The starting design is a nanobody that sits with all three of its CDR loops against a KTSC domain-containing protein from Bacteroidota.

Target: MQQFTQQQINEALAKIETLDHYTMCRYWRFAPAGTEIYFRNDLPTGEAFKNRLFNHFGGFTPEISKSIGWG

Starting design: QGQLVESGGGLVQPGGSLRLSCADAGDDLSIYNTAWYRQAPGKERELVARIDPGGLTNYADFVKGRFTISRDNAKSTLYLQMNSLKPEDTAMYYCARGDPGYYRLDYWGQGTRVTVSA

Every structure and outcome here reflects how a predictive model sees the interface, and none is a laboratory measurement. Numbering is sequential along each chain and follows no antibody scheme.

In CDR1, I31 and Y32 lie against target W28, and I31 also reaches target F54. CDR2 gathers around target W70, while its D52 forms a salt bridge with target R29. In CDR3, P100 rests on target W28 and F39. Each trial alters the best design so far, called the parent sequence.

What does N33I+Y102P do, given that N33 only grazes target R29 and W70 and Y102 rests on target E36? It brings a predicted gain and becomes the parent sequence. I33 packs against target R29 and W70, and P102 keeps the contact with target E36. Isoleucine plausibly suits the tryptophan ring and arginine's aliphatic stem, but this trial cannot divide the credit.

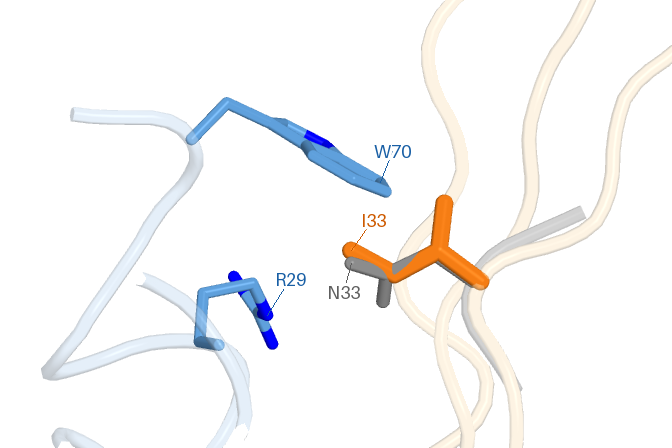
N33I beside target R29 and W70, with the old side chain gray, the new one orange and target residues blue. The close-ups each come from a single predicted structure, whose polar contacts are dashed; only those that persist from model to model count as bonds in the text.

How about N58D+D99N+D106F, where N58 touches target W70 and the other two make no lasting contact? This comes out ahead in the prediction, and all three are carried forward. D58 still meets target W70, while N99 and F106 stay unengaged. Binder T57 loses a backbone hydrogen bond to target W70, and P102 leaves target E36. The contacts do not explain the gain.

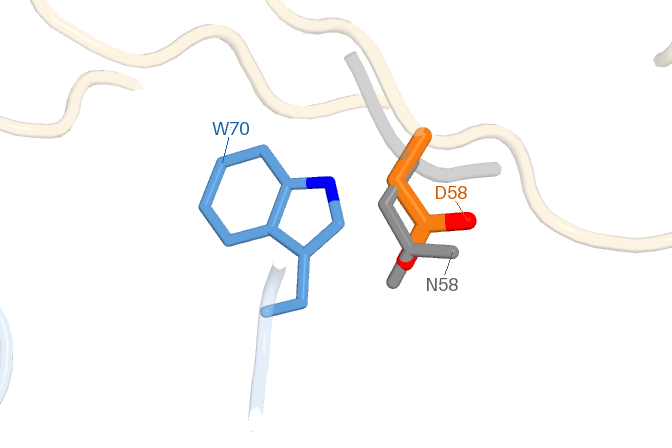
N58D next to target W70.

Y32 now brushes target K50, P53 rests on target F60, and the G54 backbone hydrogen-bonds to target S65. What follows from Y32W+P53N+G54Y? A large predicted loss follows, so the parent sequence stays. The model cannot place this binder reliably. Replacing adjacent proline and glycine may reshape CDR2, though any of the substitutions could be responsible.

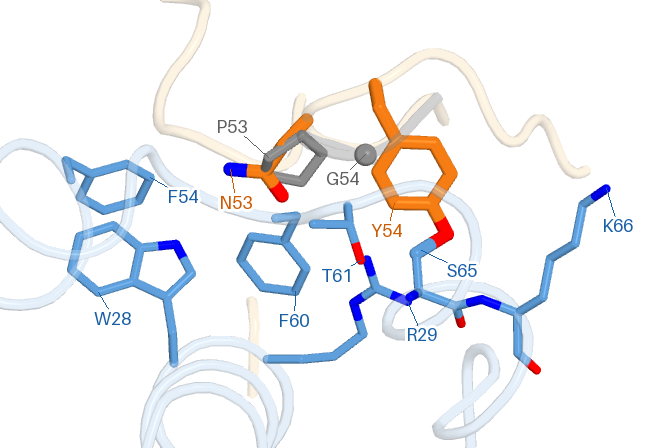
G54Y and P53N among target residues including F54, F60 and S65.

What about G54L alone, at the glycine whose backbone bonds to target S65? The design is much less likely to bind, by the model, and has no dependable placement. The loop probably needs either glycine's small size or the unusual backbone angles it allows.

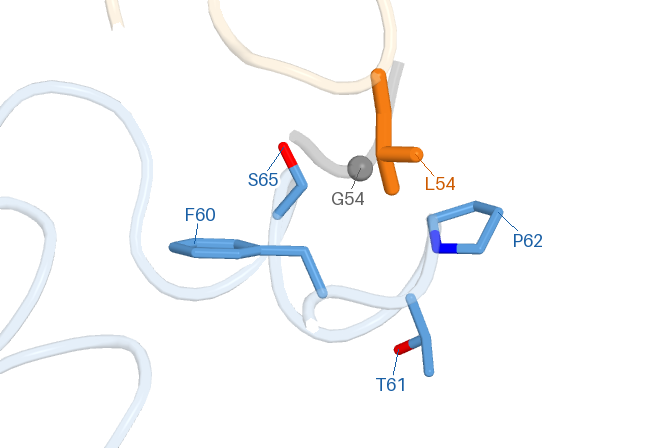
G54L near target F60, T61, P62 and S65.

I31 touches target W28 and F54, G54 bonds to target S65, and P100 covers target W28 and F39. How does I31M+G54A+P100G fare? It comes out far behind in the prediction. M31 keeps target F54 and a backbone hydrogen bond to target W28, but no longer packs against that tryptophan. A54 trades its bond for contact with target F60, and G100 trades its packing for a backbone bond to target W28. Binder L56 also leaves target S65 and G69. Lost packing is a plausible shared cause.

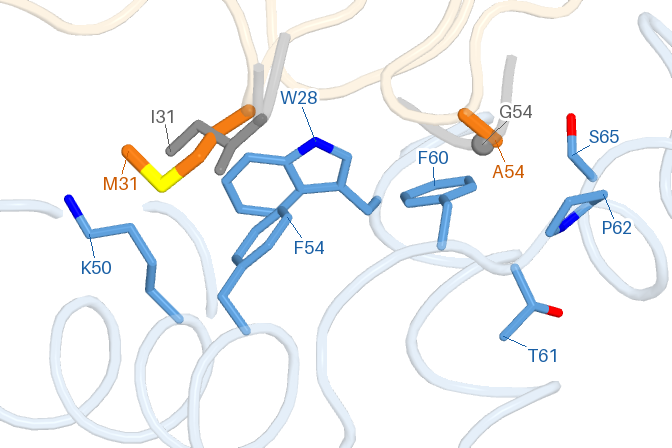
I31M and G54A with target residues including W28, F54, F60 and S65.

What happens when P53D replaces the proline lying on target F60? The substitution is predicted to be very damaging, and no trustworthy bound arrangement emerges. A carboxylate is probably a poor neighbor for the phenyl ring, and the loop also loses proline's stiffness.

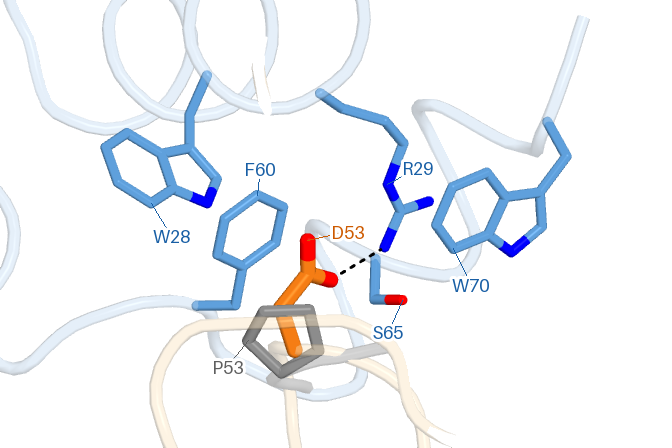
P53D with target F60 and nearby W28, R29, S65 and W70.

I33 touches target W70, G54 bonds to target S65, and L56 spans target S65, G69 and W70. Where does I33F+G54L+L56T land? It is a large predicted loss, with the binder's position left uncertain. G54L was damaging alone and may be explanation enough, so the trial says little about its companions.

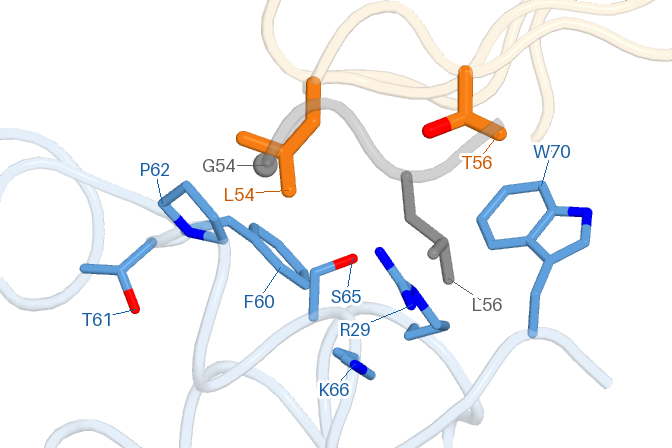
G54L and L56T facing target residues including F60, S65, K66 and W70.

R50 lies against target W70, so what does R50W do? By the model, binding becomes far less likely. W50 still touches target W70, so the contacts leave the loss unexplained. One possibility is that arginine offers a cation–π attraction that a second, stiffer indole cannot replace.

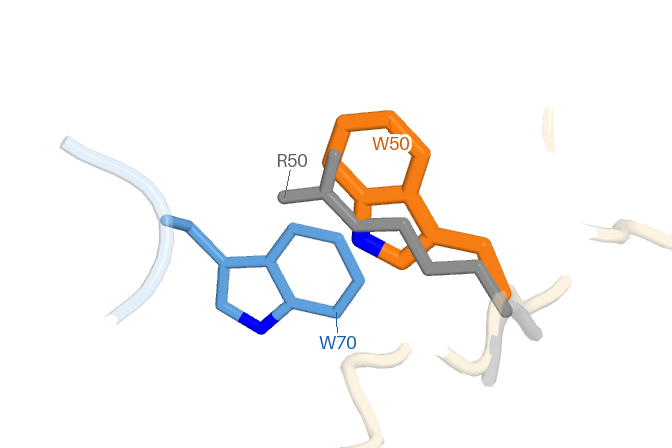
R50W beside target W70.

L56 spans target S65, G69 and W70, and G101 skims target A31 and F39. R104 touches target F30 and hydrogen-bonds to the target backbone at W28 and R29. What comes of L56V+G101A+R104E? It falls far behind in the prediction. V56 reaches only target S65 and K66, and neither A101 nor E104 holds a contact. Valine may be too short, and glutamate cannot donate arginine's hydrogen bonds, so either could contribute.

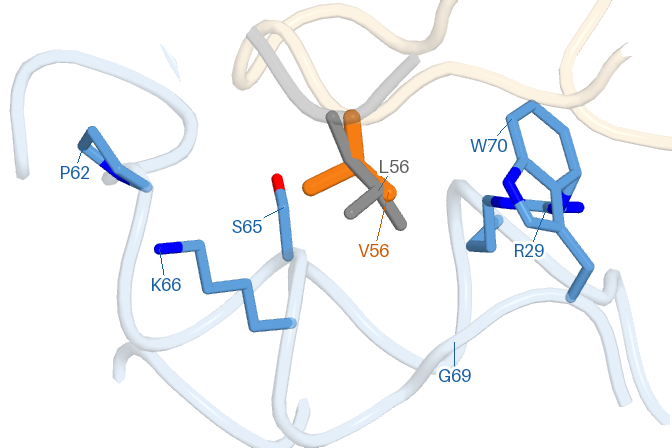
L56V with target residues including S65, K66, G69 and W70.

How does Y32Q+L56I+P102G compare, with Y32 grazing target K50, L56 on target S65, G69 and W70, and P102 on target F39? The predicted loss is large. Q32 is unengaged, G102 merely brushes target W28 and R29, and I56 meets target S65 and K66. Binder G54 and R104 lose their bonds to target S65 and R29, respectively. Isoleucine, like valine, misses target W70, suggesting that branching near the backbone fits poorly, although neither was tried alone.

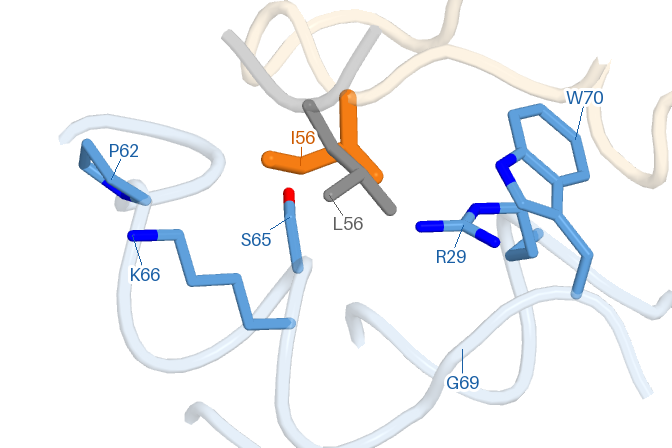
L56I with target residues including S65, K66, G69 and W70.

What does Y32S+P100A do, given Y32's light touch on target K50 and P100's seat on target W28 and F39? It comes out behind in the prediction. S32 makes no stable contact, and A100 keeps target W28 but loses F39. Alanine may cover too little of this aromatic patch, though removing the tyrosine could also matter.

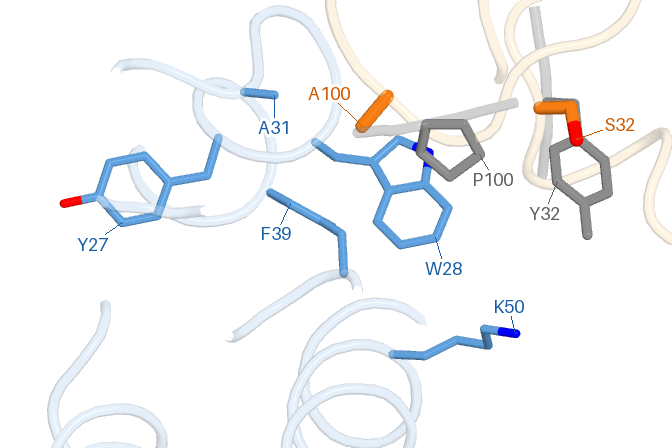
P100A and Y32S near target residues including W28, F39 and K50.

D52 pairs with target R29, hydrogen-bonds to target S65 and touches target W70, while R104 bonds to the target backbone at W28 and R29. What is the effect of D52L+R104Q? The pair is predicted to be severely damaging, and the model finds no convincing way to seat the binder. Leucine can make neither of aspartate's polar interactions, a likely cost that is not separated here from that of R104Q.

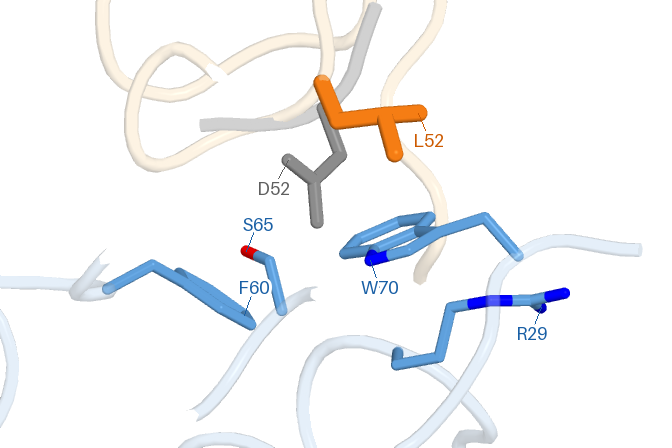
D52L among target R29, F60, S65 and W70.

How does L56M fare where leucine spans target S65, G69 and W70? It is predicted to be advantageous and joins the parent sequence. M56 touches the same residues, so the contacts alone give no reason. Its long, unbranched chain may settle more comfortably while still reaching target W70, which valine and isoleucine missed.

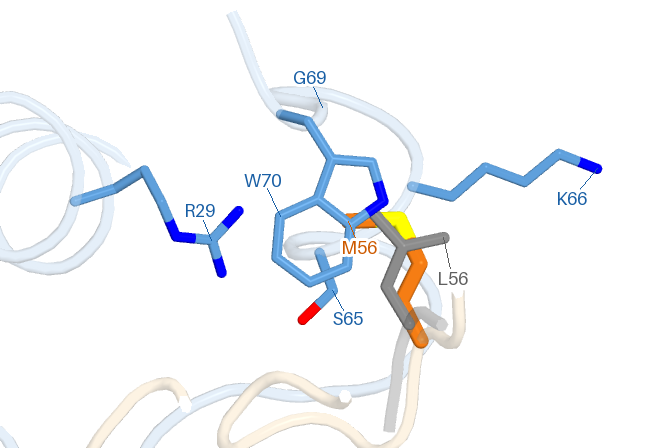
L56M with target residues including S65, G69 and W70.

I33 now lies against target R29 and W70. What if I33N restores the starting residue? The result is a large predicted loss, so isoleucine stays. N33 hydrogen-bonds to target R29 but gives up the packing. This trial isolates position 33 and suggests that nonpolar contact is worth more there than the added bond.

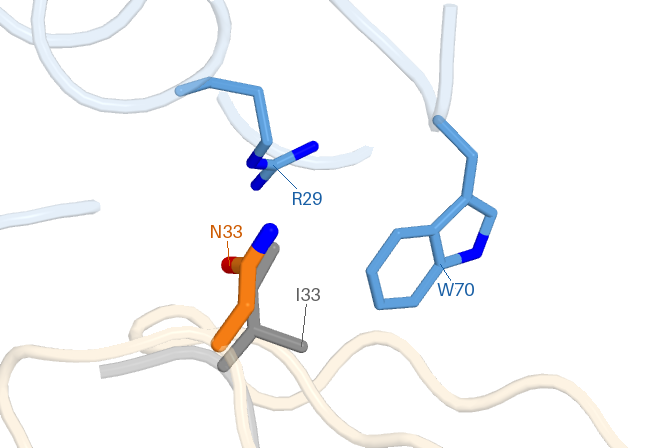
I33N beside target R29 and W70.

Y32 skims target W28 and K50, I33 meets target R29 and W70, and P102 rests on target E36 and F39. What does Y32R+I33E+P102E bring? The model makes it much less likely to bind. E33 forms a salt bridge with target R29 but loses target W70, R32 only brushes target W28, and E102 disengages. The new charge pair apparently cannot repay the lost packing, and target E36 may repel E102.

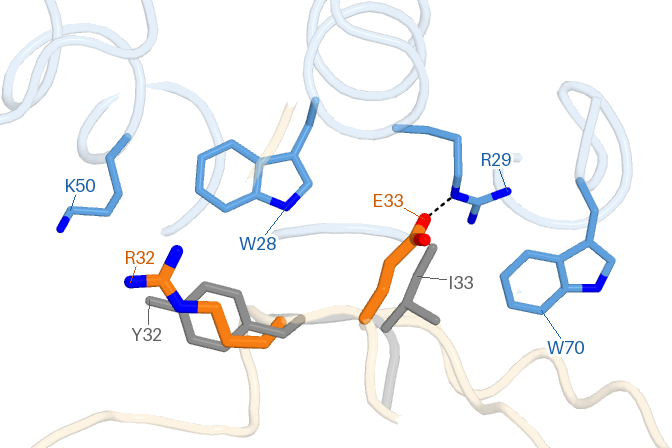
I33E and Y32R with target W28, R29, K50 and W70.

What about P100G alone, at the proline on target W28 and F39? It ends up far behind in the prediction. G100 makes only glancing contact with target W28, A31 and F39. Proline probably supplies both a nonpolar surface for the rings and a restraint on CDR3, and glycine offers neither.

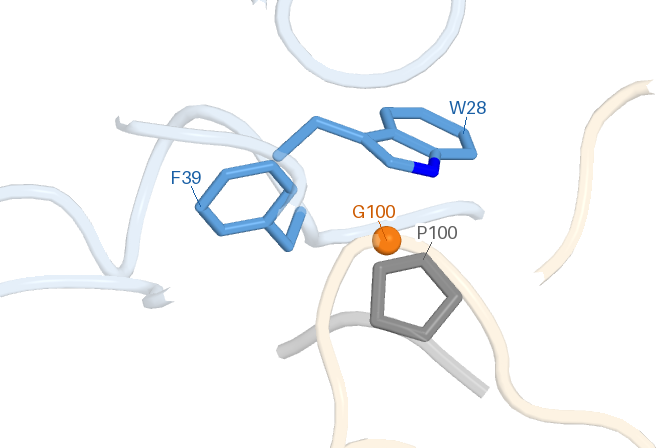
P100G next to target W28 and F39.

And what does P100W do at that same seat on target W28 and F39? It is predicted to be strongly damaging. W100 keeps both partners and extends to target N41, G46 and K50, so a wider footprint need not be a better one. Together with glycine and alanine, this suggests that the site prefers proline's compact, rigid ring.

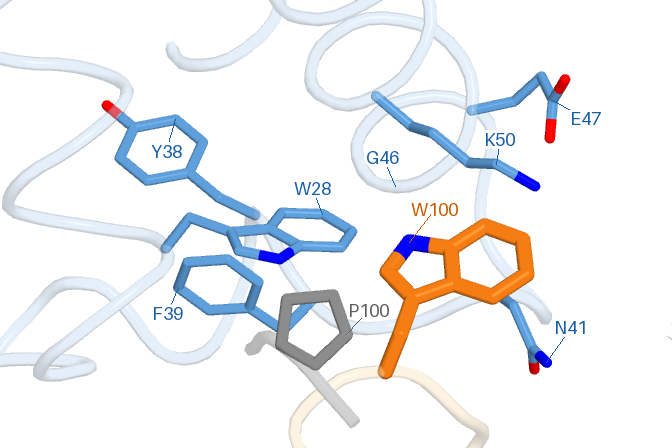
P100W, with the old binder laid onto the new pose, among target residues including W28, F39, N41, G46 and K50.

In the parent sequence, R104 hydrogen-bonds to the backbone of target R29. How does R104Q fare alone? It gives a predicted loss. Q104 loses the bond and scarcely reaches target R29, perhaps because glutamine is shorter and lacks the positive charge that draws arginine to backbone carbonyls.

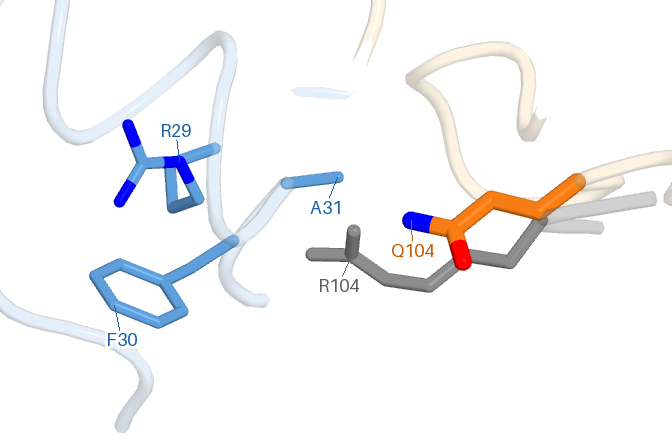
R104Q near target R29, F30 and A31.

What does G98L do at a CDR3 position with no lasting target contact? The design is more likely to bind, by the model, and the substitution is kept. L98 also stays clear of the target, so direct contact cannot explain the gain. It may steady the loop from within the binder.

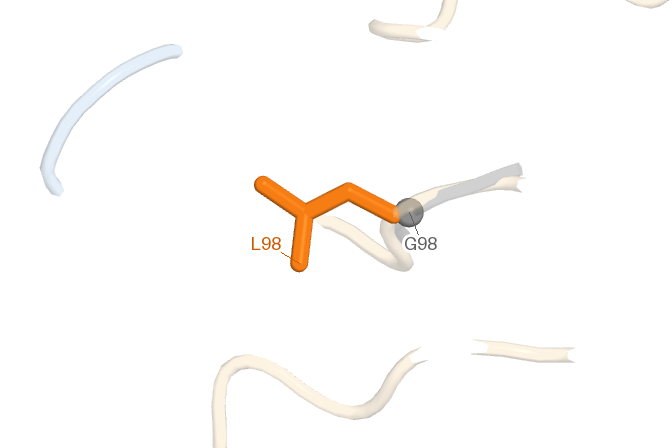
G98L, with no target residue close enough to be drawn.

The best design overall carries N33I+L56M+N58D+G98L+D99N+Y102P+D106F. It comes out far ahead of the start in the prediction, and its interface is modelled with confidence.

Final design: QGQLVESGGGLVQPGGSLRLSCADAGDDLSIYITAWYRQAPGKERELVARIDPGGMTDYADFVKGRFTISRDNAKSTLYLQMNSLKPEDTAMYYCARLNPGPYRLFYWGQGTRVTVSA

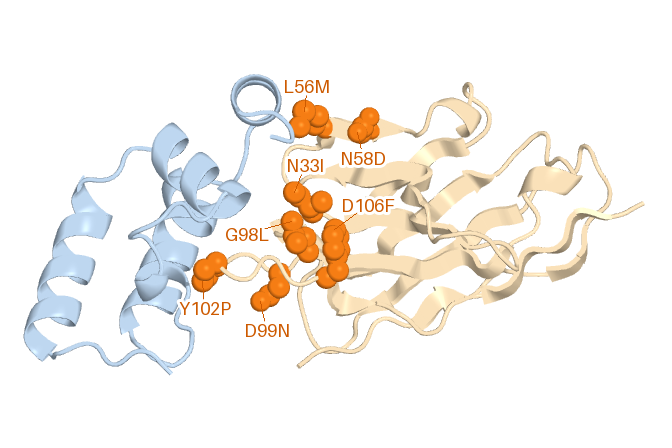
The whole final complex, with the target pale blue, the binder pale orange and side chains that differ from the start as orange spheres.

The predictions favor a binder that covers this target's aromatic residues with well-fitted, mostly nonpolar side chains. Around target W70, they favor isoleucine at binder position 33, arginine at 50 and flexible methionine at 56. Proline is preferred at 53 against target F60, and at 100 against target W28 and F39. Binder I31 on target W28 and F54, D58 on target W70, and P102 on target E36 and F39 complete the surface, though none was tested alone. Target R29 is met by binder D52 at its side chain and binder R104 at its backbone, and the predictions support keeping both charges, with the more direct evidence for R104.

They disfavor replacing binder G54, putting a polar residue at 33, aspartate at 53 or tryptophan at 50, and either shrinking or enlarging P100. More tentatively, they argue against β-branched residues at 56. Positions off the interface, such as 98, are worth exploring, but at the interface the predictions favor keeping snug contact with the target's rings over trading it for a new hydrogen bond or salt bridge.